Designing a nanobody against an EthD family reductase

How can a binder grip a surface that offers mostly small side chains? This site on an EthD family reductase is a helical stretch rich in alanine, proline and valine, flanked by loops that carry aspartates. A nanobody has to cover the shallow nonpolar part while accommodating nearby charges and exposed backbone.

Target sequence: MSVILYVSYTGTAQDRFDREYYSHKHVPMVIEAWKACGLVSAQALYPLSLDENQPGTVAICECVFRDEAALEAALSAPGTPALVADVPNFTDLAGQHHRGAPL

Starting nanobody: QVQLVESGGGLVQAGGSLRLSCAASGYTDNMIFMGWYRQAPGKERELVAGILISFGETYYADSVKGRFTISRDNAKNTVYLQMNSLKPEDTAVYYCAALVMGKRYKRYWGQGTQVTVSS

All structures and changes in binding come from a computer model's assessment of predicted interfaces, not from measurement. Numbering runs sequentially along each chain, without an antibody scheme. Substitutions are always in the binder, and each step modifies the running best, initially the starting nanobody.

Step 1. Problem: What does Thr58Asn + Leu99Thr, in CDR2 and CDR3, do? Solution: The variant ranks far lower and is dropped. In the running best, Thr58 only grazes target Pro78 and Pro81, while Leu99 rests against target Val84 and Pro88. The variant has no reliable modelled placement. A smaller, more polar residue at 99 may cover that nonpolar patch poorly, but the two substitutions cannot be separated.

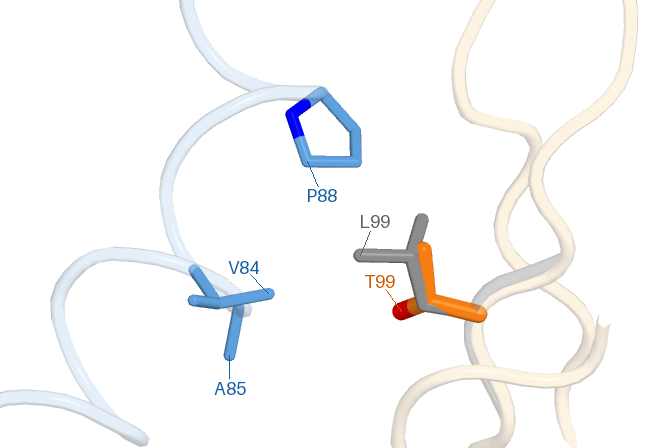
Leu99Thr, overlaid on the earlier pose, with the old side chain gray, the new one orange and target Val84, Ala85 and Pro88 blue. In every panel, a dashed line is a polar contact in that particular model; the text follows the consensus of the predictions, so the two can differ.

Step 2. Problem: How does Phe33Lys + Arg107Tyr, in CDR1 and CDR3, fare? Solution: It is predicted to weaken binding greatly. Phe33 covers target Pro81 and Ala85. Arg107 lies against target Pro88 and hydrogen-bonds to Asn89 and the Ala85 backbone. The variant cannot be placed with confidence. Either a charge on the nonpolar patch or the loss of arginine's hydrogen-bond donors could be responsible.

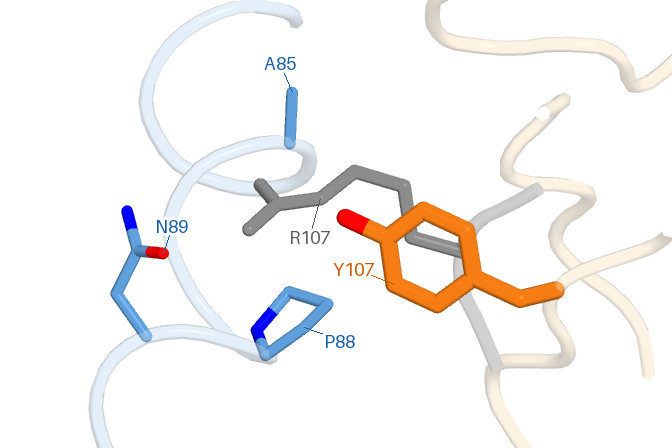
Arg107Tyr beside target Ala85, Pro88 and Asn89.

Step 3. Problem: What follows from Tyr59Asp in CDR2? Solution: Predicted affinity falls sharply. Tyr59 lies over target Pro81 and Ala82. Asp59 touches target Pro78, Gly79 and Pro81 and forms a hydrogen bond to the Ala82 backbone. That bond probably cannot repay the cost of losing an aromatic surface and stripping water from a carboxylate.

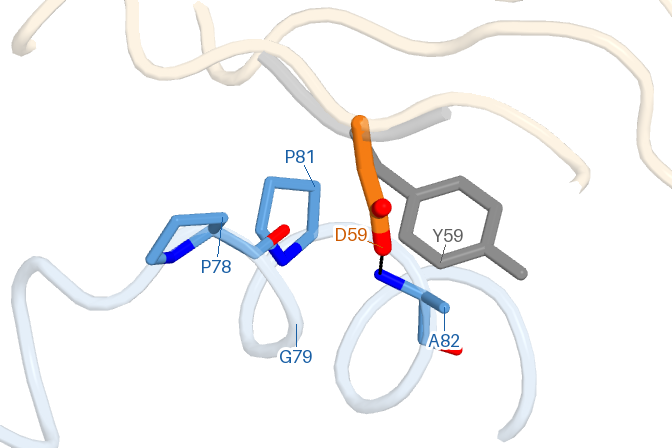
Tyr59Asp with target Pro78, Gly79, Pro81 and Ala82.

Step 4. Problem: What is the effect of Phe33Tyr in CDR1? Solution: The design is predicted to bind much worse. Its placement becomes uncertain, so the contacts Phe33 makes with target Pro81 and Ala85 cannot be confirmed for tyrosine. Only a hydroxyl is added, which suggests a close-fitting site with little room for an extra polar group.

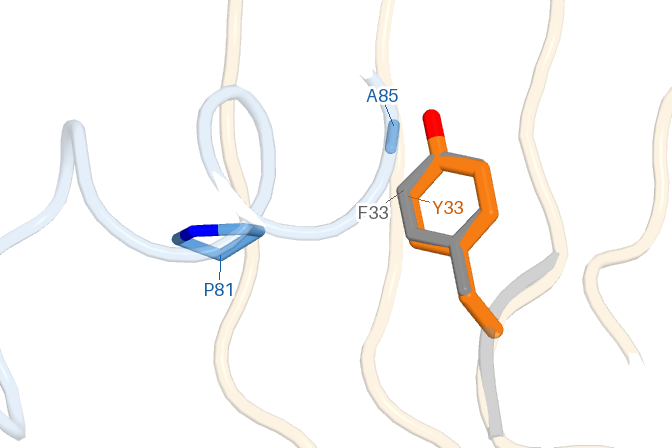
Phe33Tyr, overlaid on the earlier pose, near target Pro81 and Ala85.

Step 5. Problem: Where does Leu52Gly in CDR2 leave the design? Solution: It ranks much lower. Leu52 sits against target Pro81 and Val84, whereas glycine merely brushes Pro81. Binder Ile32 now leans on target Val84 and binder Glu57 reaches Pro81, but these gains apparently do not replace the nonpolar filling that leucine supplies.

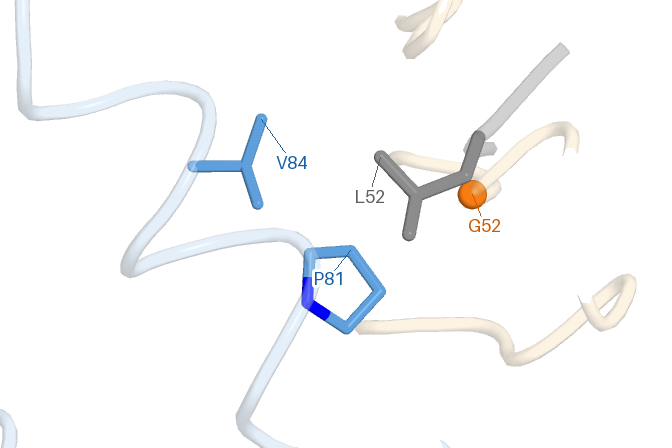
Leu52Gly with target Pro81 and Val84.

Step 6. Problem: How does Phe33Met in CDR1 compare? Solution: Predicted binding weakens greatly, and no dependable pose emerges. Methionine is nonpolar but flexible, and lacks the flat face that phenylalanine presents to target Pro81 and Ala85. Taken with the tyrosine result, this suggests that both shape and nonpolar character matter here. Phe33 stays.

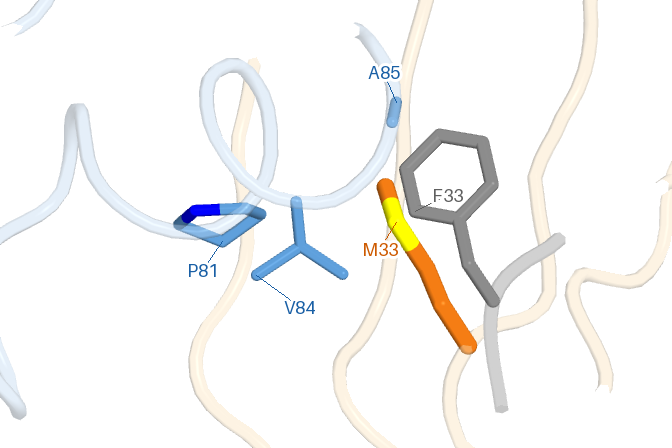
Phe33Met near target Pro81, Val84 and Ala85.

Step 7. Problem: What happens with Arg104Asp + Arg107His, both in CDR3? Solution: Predicted affinity falls steeply. Arg104 forms salt bridges with target Asp15 and Asp92 and touches Leu93, so an aspartate here would face like charges. Histidine may be too short for the hydrogen bonds Arg107 makes to target Ala85 and Asn89. With no trustworthy pose and both arginines replaced, neither explanation is isolated.

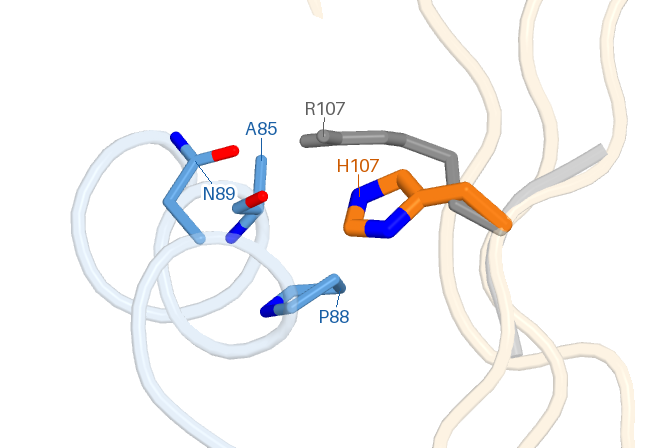
Arg107His, overlaid on the earlier pose, beside target Ala85, Pro88 and Asn89.

Step 8. Problem: What does Leu99Lys + Arg104Asn in CDR3 do? Solution: This pair ranks far lower, and the model cannot settle on a placement. Lysine brings a charge to where leucine meets target Val84 and Pro88. Neutral asparagine cannot form salt bridges with target Asp15 and Asp92. The net charge is unchanged, so its position may matter, though either substitution could account for the result.

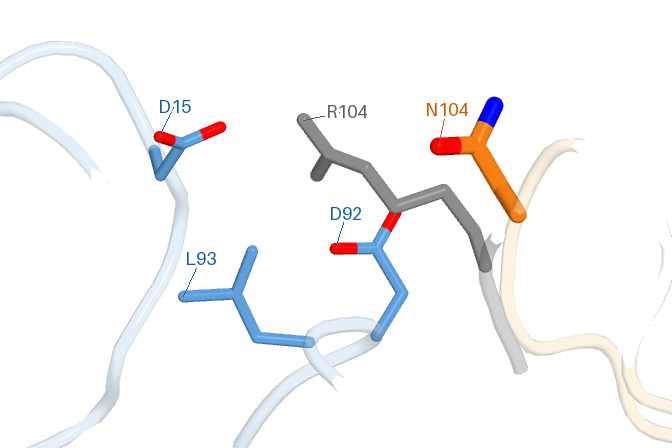
Arg104Asn, overlaid on the earlier pose, with target Asp15, Asp92 and Leu93.

Step 9. Problem: How does Ile32Thr in CDR1 fare? Solution: Predicted affinity is essentially unchanged, and the substitution is not kept. Both residues only skim target Val84, which probably explains why a smaller, more polar side chain is tolerated. Binder Met101 picks up a contact with target Ala94, with no evident net benefit.

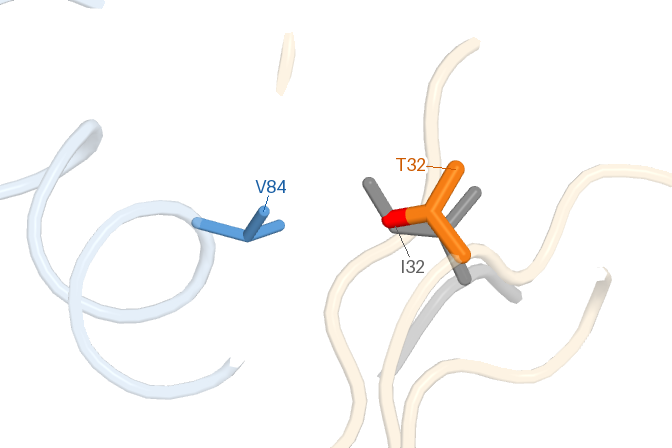
Ile32Thr next to target Val84.

Step 10. Problem: What follows from Glu57Thr + Tyr105Lys, in CDR2 and CDR3? Solution: The variant is predicted to bind far worse, and its pose is unreliable. In the running best, Glu57 touches target Ser76. Tyr105 contacts target Val87, Asp92 and Ala94, and its backbone hydrogen-bonds to that of Asp92. Lysine may suit this partly nonpolar spot poorly, but a contribution from Thr57 cannot be excluded.

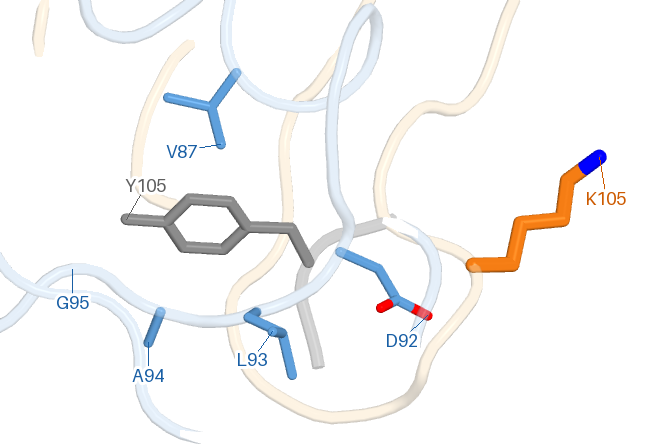
Tyr105Lys, overlaid on the earlier pose, among target Val87, Asp92, Leu93, Ala94 and Gly95.

Step 11. Problem: What is the effect of Leu99Ile in CDR3? Solution: The design ranks about level, so Leu99 remains. Isoleucine keeps the contact with target Pro88 and trades Val84 for Ala85. A nonpolar side chain of the same size seems to cover this part of the helix equally well despite different branching.

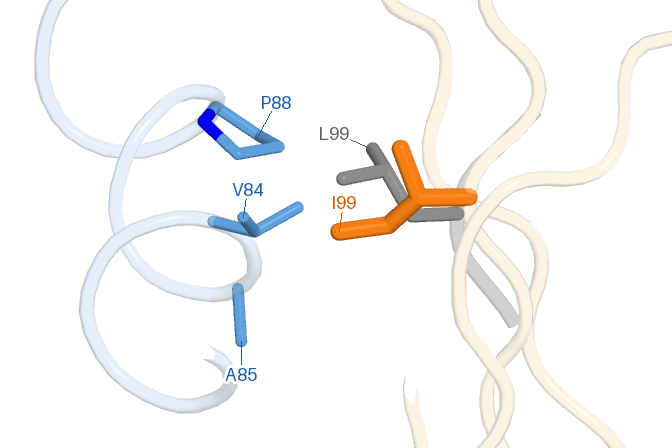
Leu99Ile with target Val84, Ala85 and Pro88.

Step 12. Problem: How does Tyr105Val in CDR3 compare? Solution: It is predicted to strengthen binding and becomes the running best. Valine keeps the backbone hydrogen bond to target Asp92 and the contacts with Asp92 and Ala94, but gives up Val87. Binder Met101 gains target Ala94, while binder Arg104 loses Leu93. These exchanges do not clearly explain the gain. A compact, beta-branched residue may favor the extended backbone that pairs with the target loop.

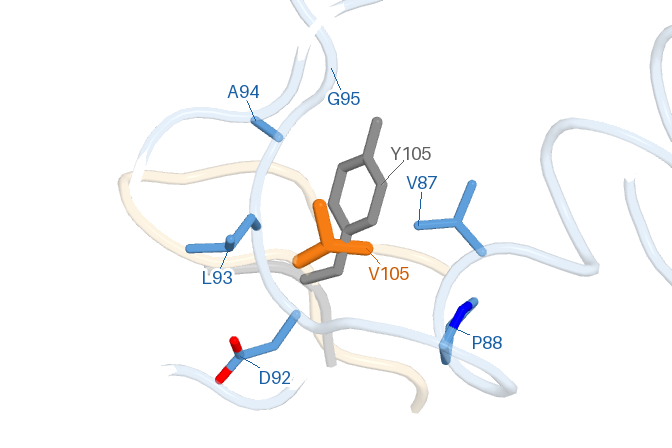
Tyr105Val among target Val87, Pro88, Asp92, Leu93, Ala94 and Gly95.

Step 13. Problem: What happens with Arg104His + Val105Ile in CDR3? Solution: Predicted affinity falls a long way, so Arg104 and Val105 stay. The nanobody moves to a different pose, and neither new residue holds a consistent contact. The salt bridges to target Asp15 and Asp92 vanish, along with the backbone hydrogen bond to Asp92. Shorter, mostly neutral histidine is a plausible cause, although isoleucine's extra bulk is not tested alone.

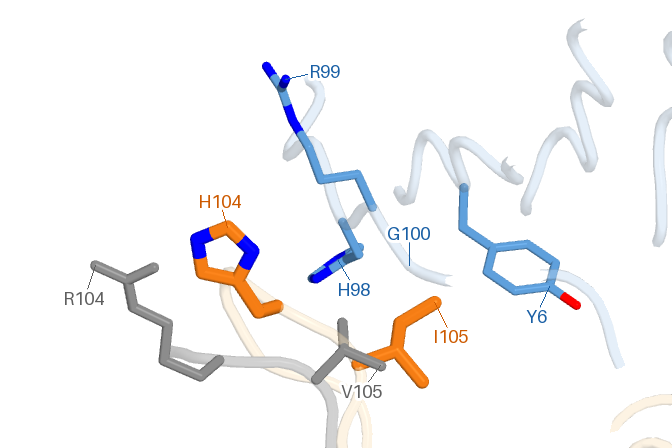
Arg104His + Val105Ile, with the old binder overlaid on the new pose, near target Tyr6, His98, Arg99 and Gly100.

Step 14. Problem: What does Glu57Val + Met101Gln, in CDR2 and CDR3, do? Solution: The pair ranks higher and joins Val105 in the running best. Val57 keeps glutamate's contact with target Ser76 and adds Pro81, while Gln101 touches target Ala94 as methionine does. Removing a charge beside the proline could help, but neither substitution can be credited alone.

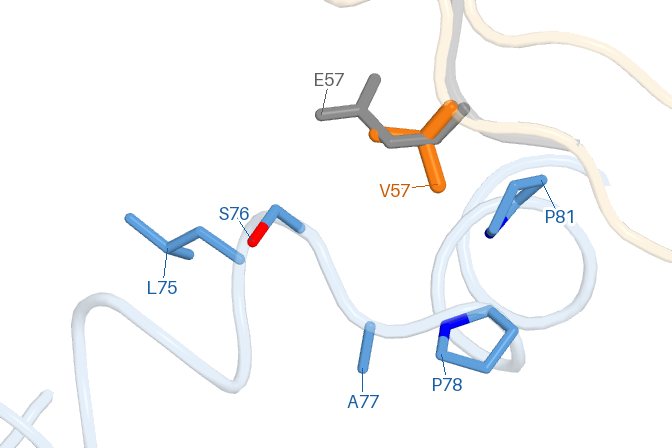
Glu57Val with target Leu75, Ser76, Ala77, Pro78 and Pro81.

Step 15. Problem: Where does Val57Asn in CDR2 leave the design? Solution: Predicted binding holds roughly steady, and Val57 is retained. Asparagine still touches target Ser76 and Pro81 and adds hydrogen bonds to the Ser76 and Ala77 backbone. Binder Leu52 gains target Thr80, and binder Phe55 gains target Leu75. The new interactions may only offset the cost of taking an amide out of water.

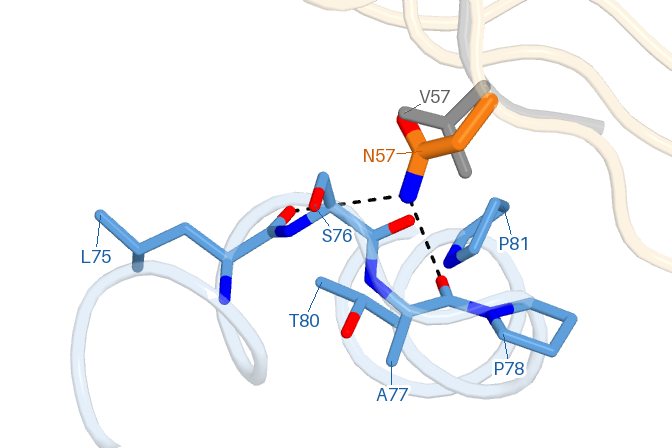
Val57Asn with target Leu75, Ser76, Ala77, Pro78, Thr80 and Pro81.

Step 16. Problem: How does Leu52Phe in CDR2 fare? Solution: It is predicted to bind much worse and is dropped. No convincing pose is found, and the ring may be too bulky for the space leucine fills against target Pro81 and Val84. Since glycine also ranks far lower, this position appears to need a medium-sized side chain.

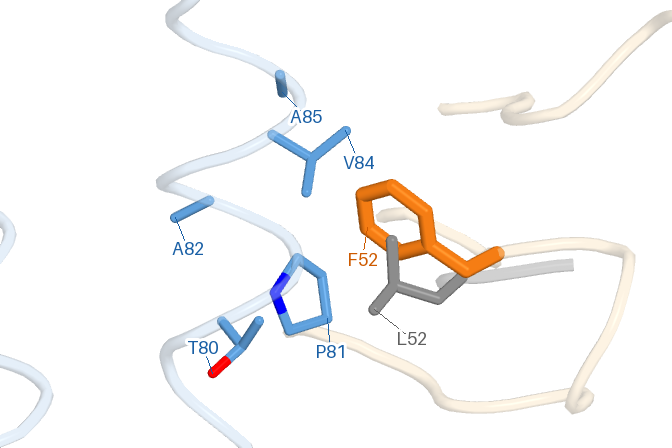
Leu52Phe near target Thr80, Pro81, Ala82, Val84 and Ala85.

The best design overall comes from step 14 and carries Glu57Val + Met101Gln + Tyr105Val. It ranks higher than the starting nanobody, and its interface is predicted with confidence.

Final nanobody: QVQLVESGGGLVQAGGSLRLSCAASGYTDNMIFMGWYRQAPGKERELVAGILISFGVTYYADSVKGRFTISRDNAKNTVYLQMNSLKPEDTAVYYCAALVQGKRVKRYWGQGTQVTVSS

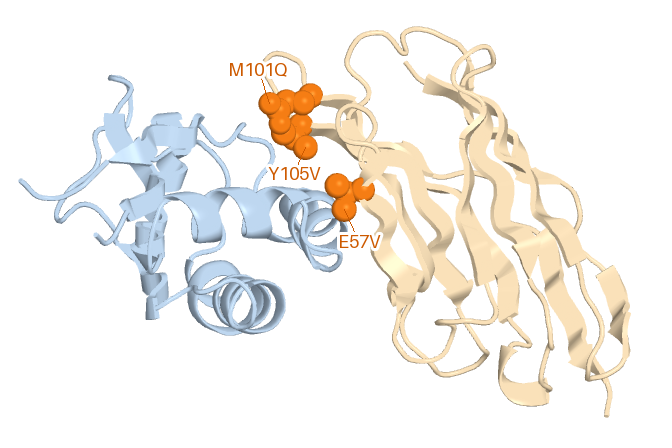
The whole final complex, with the target pale blue, the binder pale orange and side chains that differ from the start as orange spheres.

What does this target want from a binder? The predictions favor closely fitted nonpolar cover for the target helix from Pro81 to Pro88. On the binder, that means phenylalanine at 33, leucine at 52, tyrosine at 59 and leucine or isoleucine at 99. Framework Leu47 also meets target Ala82, though it is never varied.

Along the polar edge, the predictions favor keeping binder Arg104 against target Asp15 and Asp92, and binder Arg107 against target Asn89 and the Ala85 backbone. Both are replaced only in paired substitutions, so their individual importance is inferred. Binder position 105 does best with compact valine, its backbone bonded to target Asp92. There is more freedom at binder position 57, where valine and asparagine rank alike, and at 32, which tolerates threonine. Glutamine at 101 is supported only together with Val57.

The predictions argue against putting charge on the nonpolar helix face, altering the ring at 33, making 52 much smaller or larger, and giving up the arginines. An added hydrogen bond is not by itself a reason to expect tighter binding.